The starting design is a 115-residue nanobody modelled against 4a-hydroxytetrahydrobiopterin dehydratase from Nitrobacteraceae, or possibly one domain of it. It sits along a helical face of the target and reaches a neighbouring loop and strand. All structures and changes in binding described here come from a model that evaluates predicted interfaces, and none is measured.

Target sequence: MAFEALFAKDLAKDLDKTPASLDELRTRVFYALQRHPLCRQVEFDIVSTPRTRRTNWTVSLHSVQPGALWTAHEIVADIQEAYELAAAA

Starting nanobody sequence: EVQLVESGGGLVQAGESLRLSCAASGSILSFSNVGWYRQPPGKQREGVAAIFIDGTIAYAESVKGRFAISKANAKNTVYLQMNSLRPEDTAVYYCKVKRRGQDYWGQGTQVTVSS

Predicted starting complex, target first:
Amino acid sequence: MAFEALFAKDLAKDLDKTPASLDELRTRVFYALQRHPLCRQVEFDIVSTPRTRRTNWTVSLHSVQPGALWTAHEIVADIQEAYELAAAA
Amino acid sequence: EVQLVESGGGLVQAGESLRLSCAASGSILSFSNVGWYRQPPGKQREGVAAIFIDGTIAYAESVKGRFAISKANAKNTVYLQMNSLRPEDTAVYYCKVKRRGQDYWGQGTQVTVSS
């Protein structure tokens, strides 16, 4: 078995995510951030990324409070594990 | 089930370096997040360094420039290189991974930095 096929097999194990629209992702990320006091002022955009990793989207964060960045990424990563960005209809 | 074993902790002088290792009982490629956390004496557990599912690496502000997280997939191991250690870095250090929405924690390794 070629190295590329073994690598692709491992990535396929993590592809059983729920498709979500851009608006659904924005809403889920917004409310998840609002639940944490340090993240209530964080602003963000949803950014599509190539599926060369275990997700096809990330966020561009606009808040600069240093303590919020770690927590915001933790919150977003949990959503990225469960949801993928659906293609536009 | 995922099992994690930290090693590499100990007693060192301020300014010295330590490298922590976290050996995982499964393929590290199956984990969505991997990271290091610490609990200083009498304080809450806090994040130190993490590699998130989208490849983003984050550090606590207090360790930026001194600590480096890495992983060796072939060895199923996550590392934390800790340079220029300070007494304030004294803590129990924990490895954490996430797999399919579940967090798995190691038992922790003590790092003590004397002045």

Residues are numbered sequentially along each chain, without an antibody numbering scheme. The binder's CDR1 backbone hydrogen-bonds to target Arg54, while CDR2 and nearby framework lie against the helical stretch from target Trp70 to Glu81. In CDR3, Lys96 and Lys98 form salt bridges with target Glu74 and Asp78, respectively. Each trial makes one substitution in the parent sequence, meaning the best design up to that point.

The first trial is I53D, and predicted affinity falls sharply relative to the parent sequence. The binder's Ile53, in CDR2, packs against target Arg54, Ala77, Gln80 and Glu81, whereas the variant cannot be placed reliably. Aspartate probably sacrifices nonpolar contact while bringing a negative charge near Glu81.

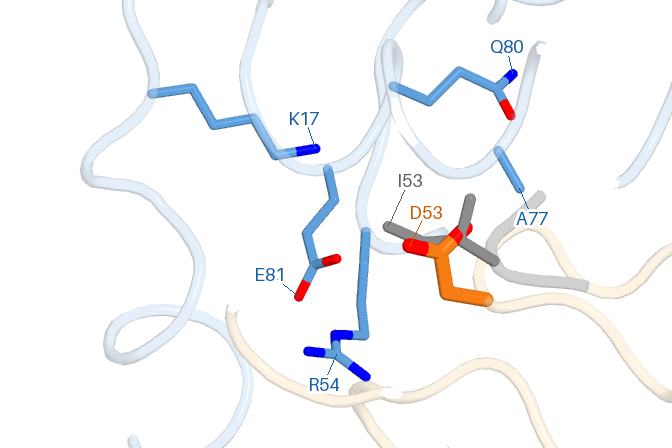
I53D laid onto the earlier pose, with the old side chain gray, the new one orange, and target residues including Arg54, Ala77 and Glu81 blue. Each close-up shows one of several predicted models, with close polar atoms joined by dashes; some don't hold up in repeat predictions, and the text doesn't count them.

When I53V is tested, it is predicted to come out far behind the parent sequence. Valine keeps the hydrophobic, branched character of isoleucine and is only one carbon smaller, yet no dependable pose emerges. Filling the space between the target's helix and Arg54 appears to matter as well as being nonpolar.

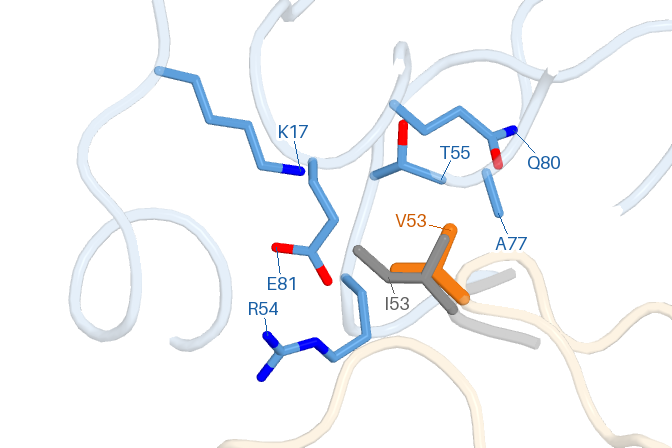
I53V beside target Arg54, Ala77, Gln80 and Glu81.

For the S30R variant, modelled binding improves. This CDR1 position hydrogen-bonds to target Arg54 through its backbone both before and after. Elsewhere, binder Lys98 gains packing against target Asp78, and binder Asp54 loses a backbone hydrogen bond to target Arg53. Arginine may suit the nearby acidic target residues Asp10 and Asp14, although no salt bridge to them is seen. S30R is carried forward.

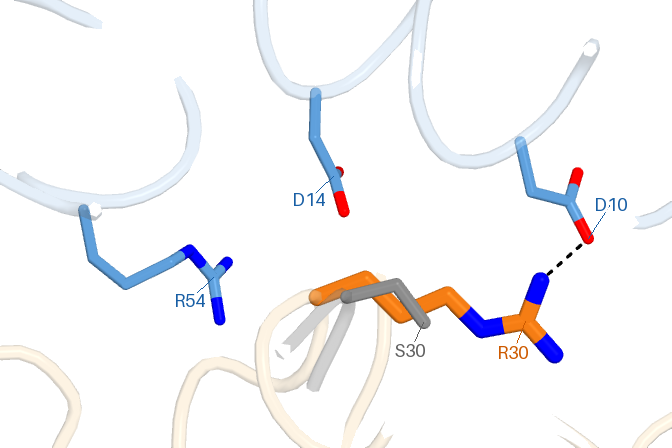
S30R near target Asp10, Asp14 and Arg54, with the old binder laid onto the new pose.

S27M, compared with the parent sequence, is predicted to reduce affinity greatly. Ser27 of CDR1 rests against target Phe7, and with methionine the complex has no convincing arrangement. Methionine often pairs well with aromatic rings, but it may be too long for this space.

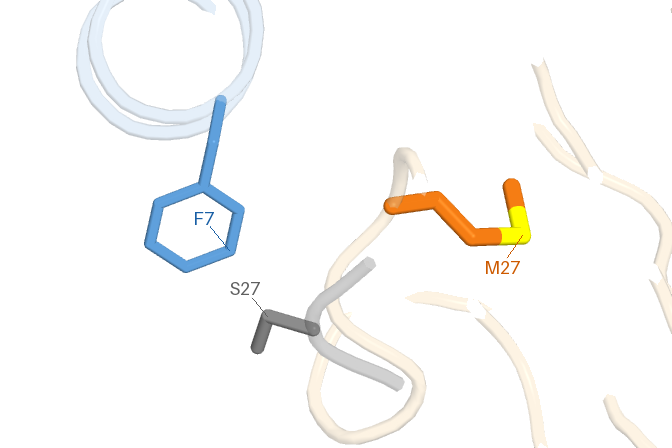
S27M beside target Phe7, with the variant laid onto the earlier pose.

Computed binding strength for R30G is far lower than for the parent sequence. The binder's backbone hydrogen bond to target Arg54 disappears, leaving only a glancing contact. Since serine and arginine both support that bond, glycine's flexibility may be unsettling the conformation of CDR1.

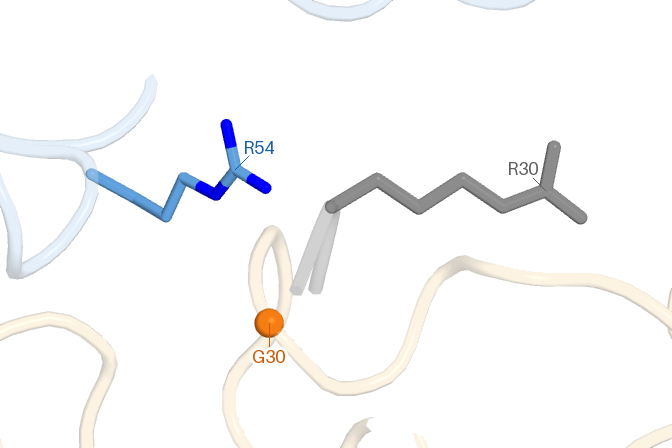
R30G beside target Arg54, with the old binder laid onto the new pose.

Following S32T, predicted affinity decreases relative to the parent sequence. Ser32 of CDR1 packs against target Ala77 and Glu81 and hydrogen-bonds to Asp78, but threonine retains only the Glu81 contact. Binder Phe52 also loses its packing on target Trp70, while binder Tyr37 gains a hydrogen bond to target Glu74. The added methyl group plausibly keeps the hydroxyl from sitting as close to the helix.

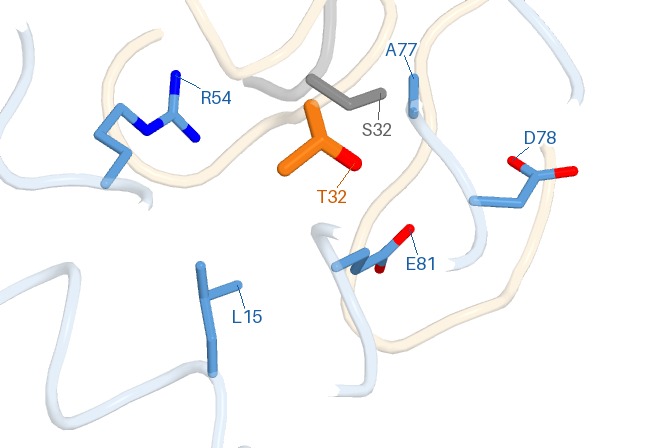
S32T among target Ala77, Asp78 and Glu81.

G55E is expected to come out ahead of the parent sequence. Neither glycine nor glutamate at this CDR2 position touches the target consistently, and the only contact change is that binder Ser27 leaves target Phe7. The contacts do not explain the gain, though they suggest that the Phe7 contact is dispensable. G55E joins S30R in the parent sequence.

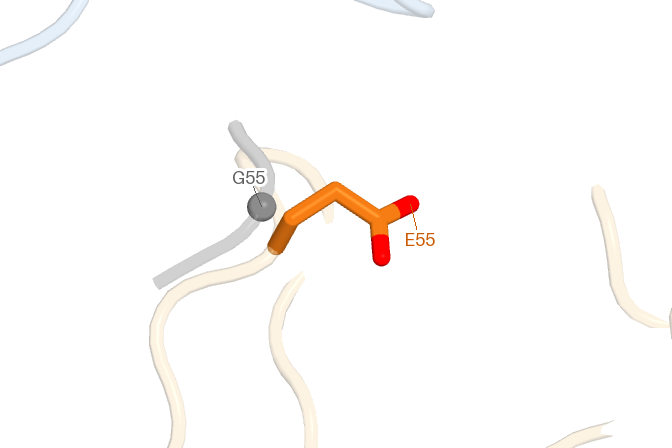
G55E, with no target residue close enough to be drawn.

For the A50G variant, predicted binding deteriorates severely. Ala50 of CDR2 packs against target Trp70, which glycine hardly reaches. Binder Ala58 also loses Trp70, Leu29 loses its packing on target Arg54, and Ser32 loses its hydrogen bond to target Asp78. New hydrogen bonds from binder Tyr37 to target Trp70 and Glu74, and a salt bridge from binder Arg99 to target Asp14, do not compensate. The alanine methyl group probably helps seat the whole binder against the tryptophan.

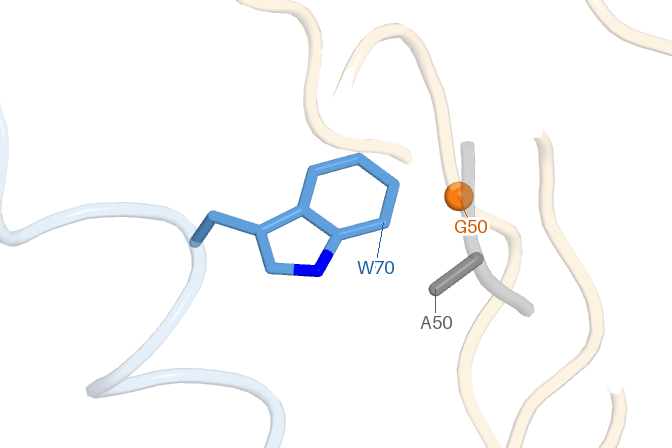
A50G beside target Trp70.

T56I is predicted to leave affinity about where it is in the parent sequence. Threonine and isoleucine at this CDR2 position both pack against target His73, which suggests that either branched side chain serves and the hydroxyl contributes little. Thr56 is retained.

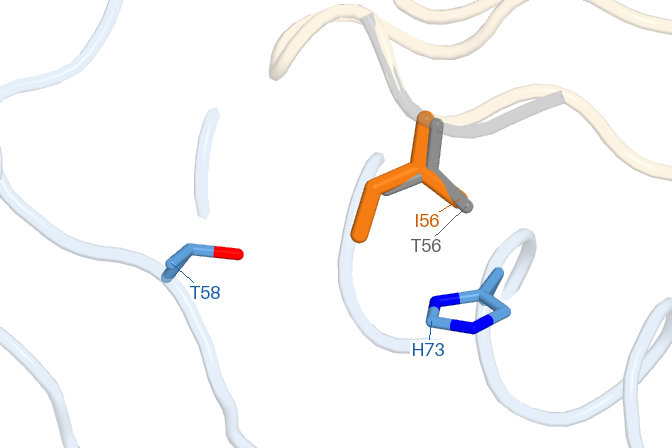
T56I near target Thr58 and His73.

Binding of the L29I variant is modelled as much weaker than that of the parent sequence. Leu29 of CDR1 both packs against target Arg54 and hydrogen-bonds to it through the backbone, while the isoleucine variant yields no trustworthy pose. The two residues are isomers, so shape is the likely cause: branching next to the backbone may disturb the fit around the arginine.

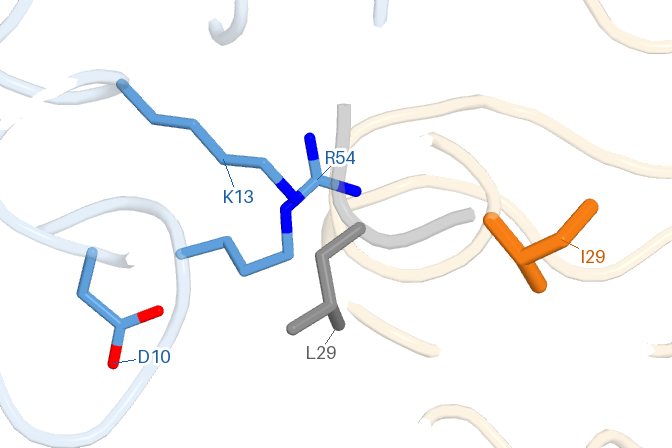
L29I laid onto the earlier pose, near target Asp10, Lys13 and Arg54.

With N33H, predicted affinity is roughly maintained relative to the parent sequence. Asn33 of CDR1 only grazes target Glu74, and the larger histidine packs against it. The added contact brings no evident benefit, and the substitution is not adopted.

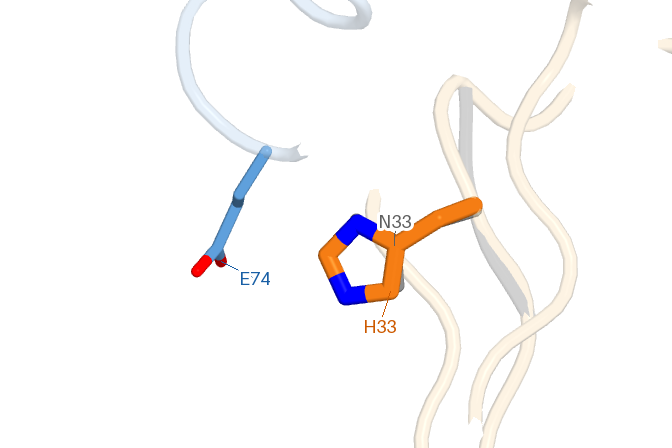
N33H beside target Glu74.

In the predictions, F52S falls far behind the parent sequence. Phe52 of CDR2 lies against target Trp70, His73, Glu74 and Ala77, spanning successive helical turns, and with serine the binder finds no reliable position. A small polar side chain presumably cannot cover this broad surface.

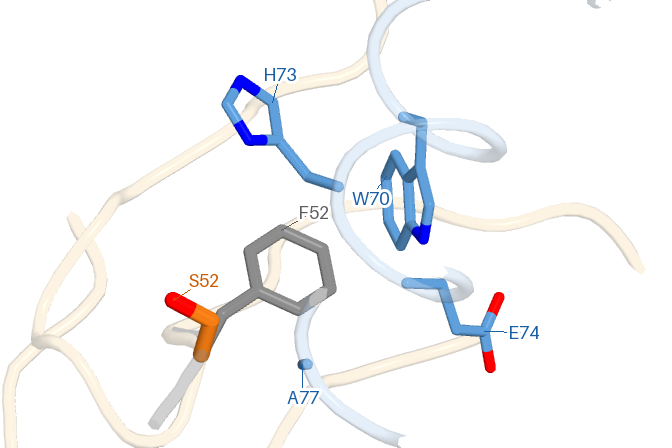
F52S laid onto the earlier pose, against target Trp70, His73, Glu74 and Ala77.

For the I53S variant, computed binding worsens drastically. The packing of binder Ile53 against target Arg54, Ala77, Gln80 and Glu81 again gives way to an uncertain pose. Charged, nonpolar and neutral polar replacements all fare alike, so the shared problem is probably the loss of isoleucine's nonpolar bulk and shape.

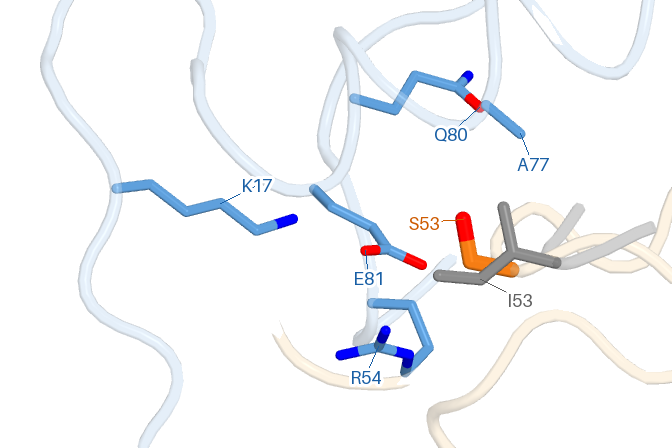
I53S near target Arg54, Ala77, Gln80 and Glu81.

N33T, compared with the parent sequence, is predicted to enhance affinity. The binder's asparagine brushes target Glu74, and threonine brushes both Glu74 and Ala77. Such light contacts do not account for the gain, especially as the closer packing of histidine brings none. Threonine may instead favor the local backbone conformation. N33T is carried forward with S30R and G55E.

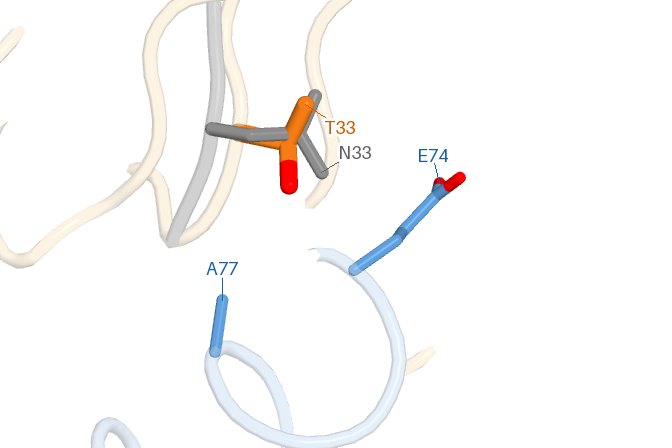
N33T near target Glu74 and Ala77.

Predicted binding strength for K98R is far below that of the parent sequence. Lys98 of CDR3 forms salt bridges with target Glu74 and Asp78 and packs against the latter, whereas arginine keeps only the Asp78 bridge. Binder Leu29 loses its hydrogen bond and packing with target Arg54, and Ser32 leaves target Ala77, although Tyr37 gains a hydrogen bond to target Glu74. Charge is conserved, so the bulkier guanidinium group may be shifting the binder and loosening CDR1.

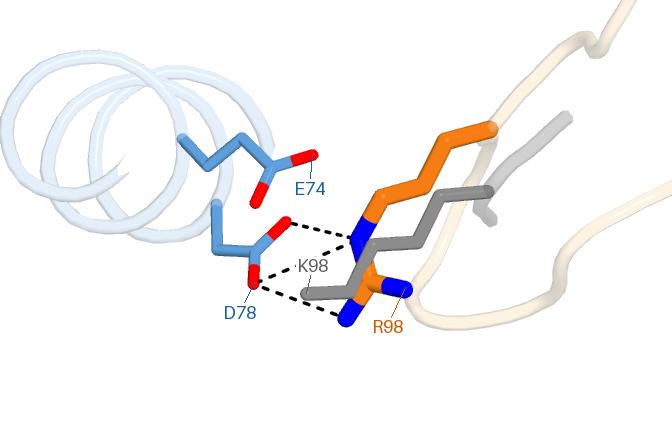
K98R near target Glu74 and Asp78.

After D54Y, modelled affinity drops steeply from that of the parent sequence. The binder's Asp54, in CDR2, hydrogen-bonds to target Thr58 and, through its backbone, to target Arg53, while packing against Thr58 and Gln80. Tyrosine packs against target Thr49, Arg53, Thr55 and Thr58 but makes neither hydrogen bond, and binder Lys98 gains packing on target Glu74. Broader contact apparently cannot replace a compact polar fit where the target's loop meets its strand.

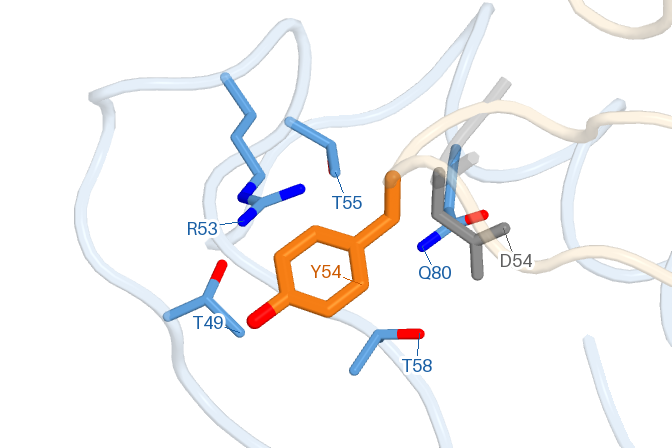
D54Y among target Thr49, Arg53, Thr55, Thr58 and Gln80.

A58L is expected to come out about level with the parent sequence. Ala58 of CDR2 packs against target Trp70, and leucine extends this to Leu69 and His73, while binder Tyr37 gains a hydrogen bond to Trp70. However, binder Phe52 loses Trp70, Asp54 loses target Gln80, and Lys98 loses its salt bridge to target Glu74. Gains and losses seem to cancel, and Ala58 stays.

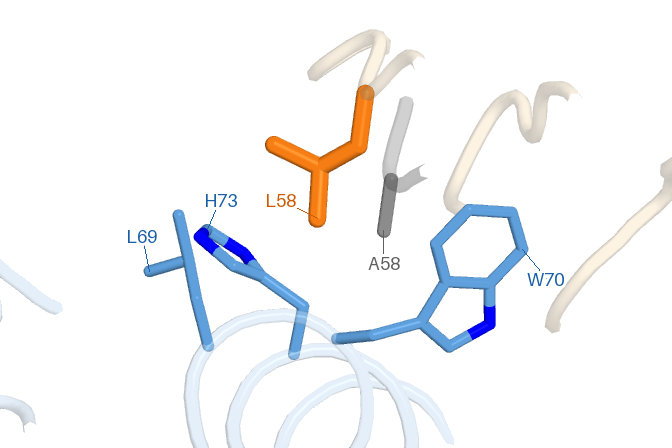
A58L against target Leu69, Trp70 and His73.

For the F52L variant, predicted binding deteriorates greatly. The binder's Phe52 covers target Trp70, His73, Glu74 and Ala77, but leucine, like serine, gives no credible pose. Hydrophobicity alone therefore seems insufficient, and the size and flatness of the ring probably matter.

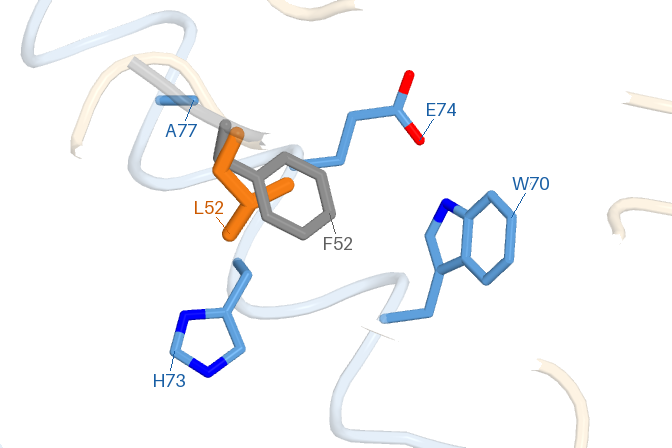
F52L laid onto the earlier pose, against target Trp70, His73, Glu74 and Ala77.

The best design overall carries S30R, N33T and G55E. It is predicted to bind far better than the starting design, and its interface is modelled with confidence.

Final nanobody sequence: EVQLVESGGGLVQAGESLRLSCAASGSILRFSTVGWYRQPPGKQREGVAAIFIDETIAYAESVKGRFAISKANAKNTVYLQMNSLRPEDTAVYYCKVKRRGQDYWGQGTQVTVSS

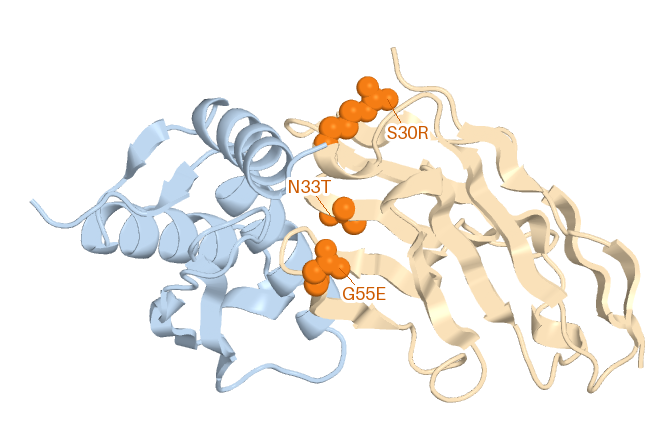
The final complex, with the target pale blue, the binder pale orange, and the side chains that differ from the start as orange spheres.

For this target, the predictions favor a closely fitted nonpolar core against the helix. On the binder, this means an aromatic ring at Phe52, the full isoleucine side chain at Ile53, and the methyl group of Ala50 against target Trp70. Around that core, they favor Leu29 and a non-glycine residue at position 30 to hold CDR1 against target Arg54, a small hydroxyl at Ser32 facing target Asp78, and the compact Asp54 bonded to target Arg53 and Thr58. The acidic target pair Glu74 and Asp78 is met by binder Lys98, where lysine is preferred to arginine. Lys96 also pairs with Glu74 and binder Asp103 places a like charge near it, but neither position is tested.

The predicted gains come from Arg30, Thr33 and Glu55, at binder positions with little or no direct side-chain contact, while positions 56 and 58 tolerate larger nonpolar residues without benefit. The predictions argue against shrinking the core residues, introducing glycine at binder position 30 or 50, and adding bulk at 27, 32 or 54. They also caution against assuming that a conservative substitution is safe where the fit is already close.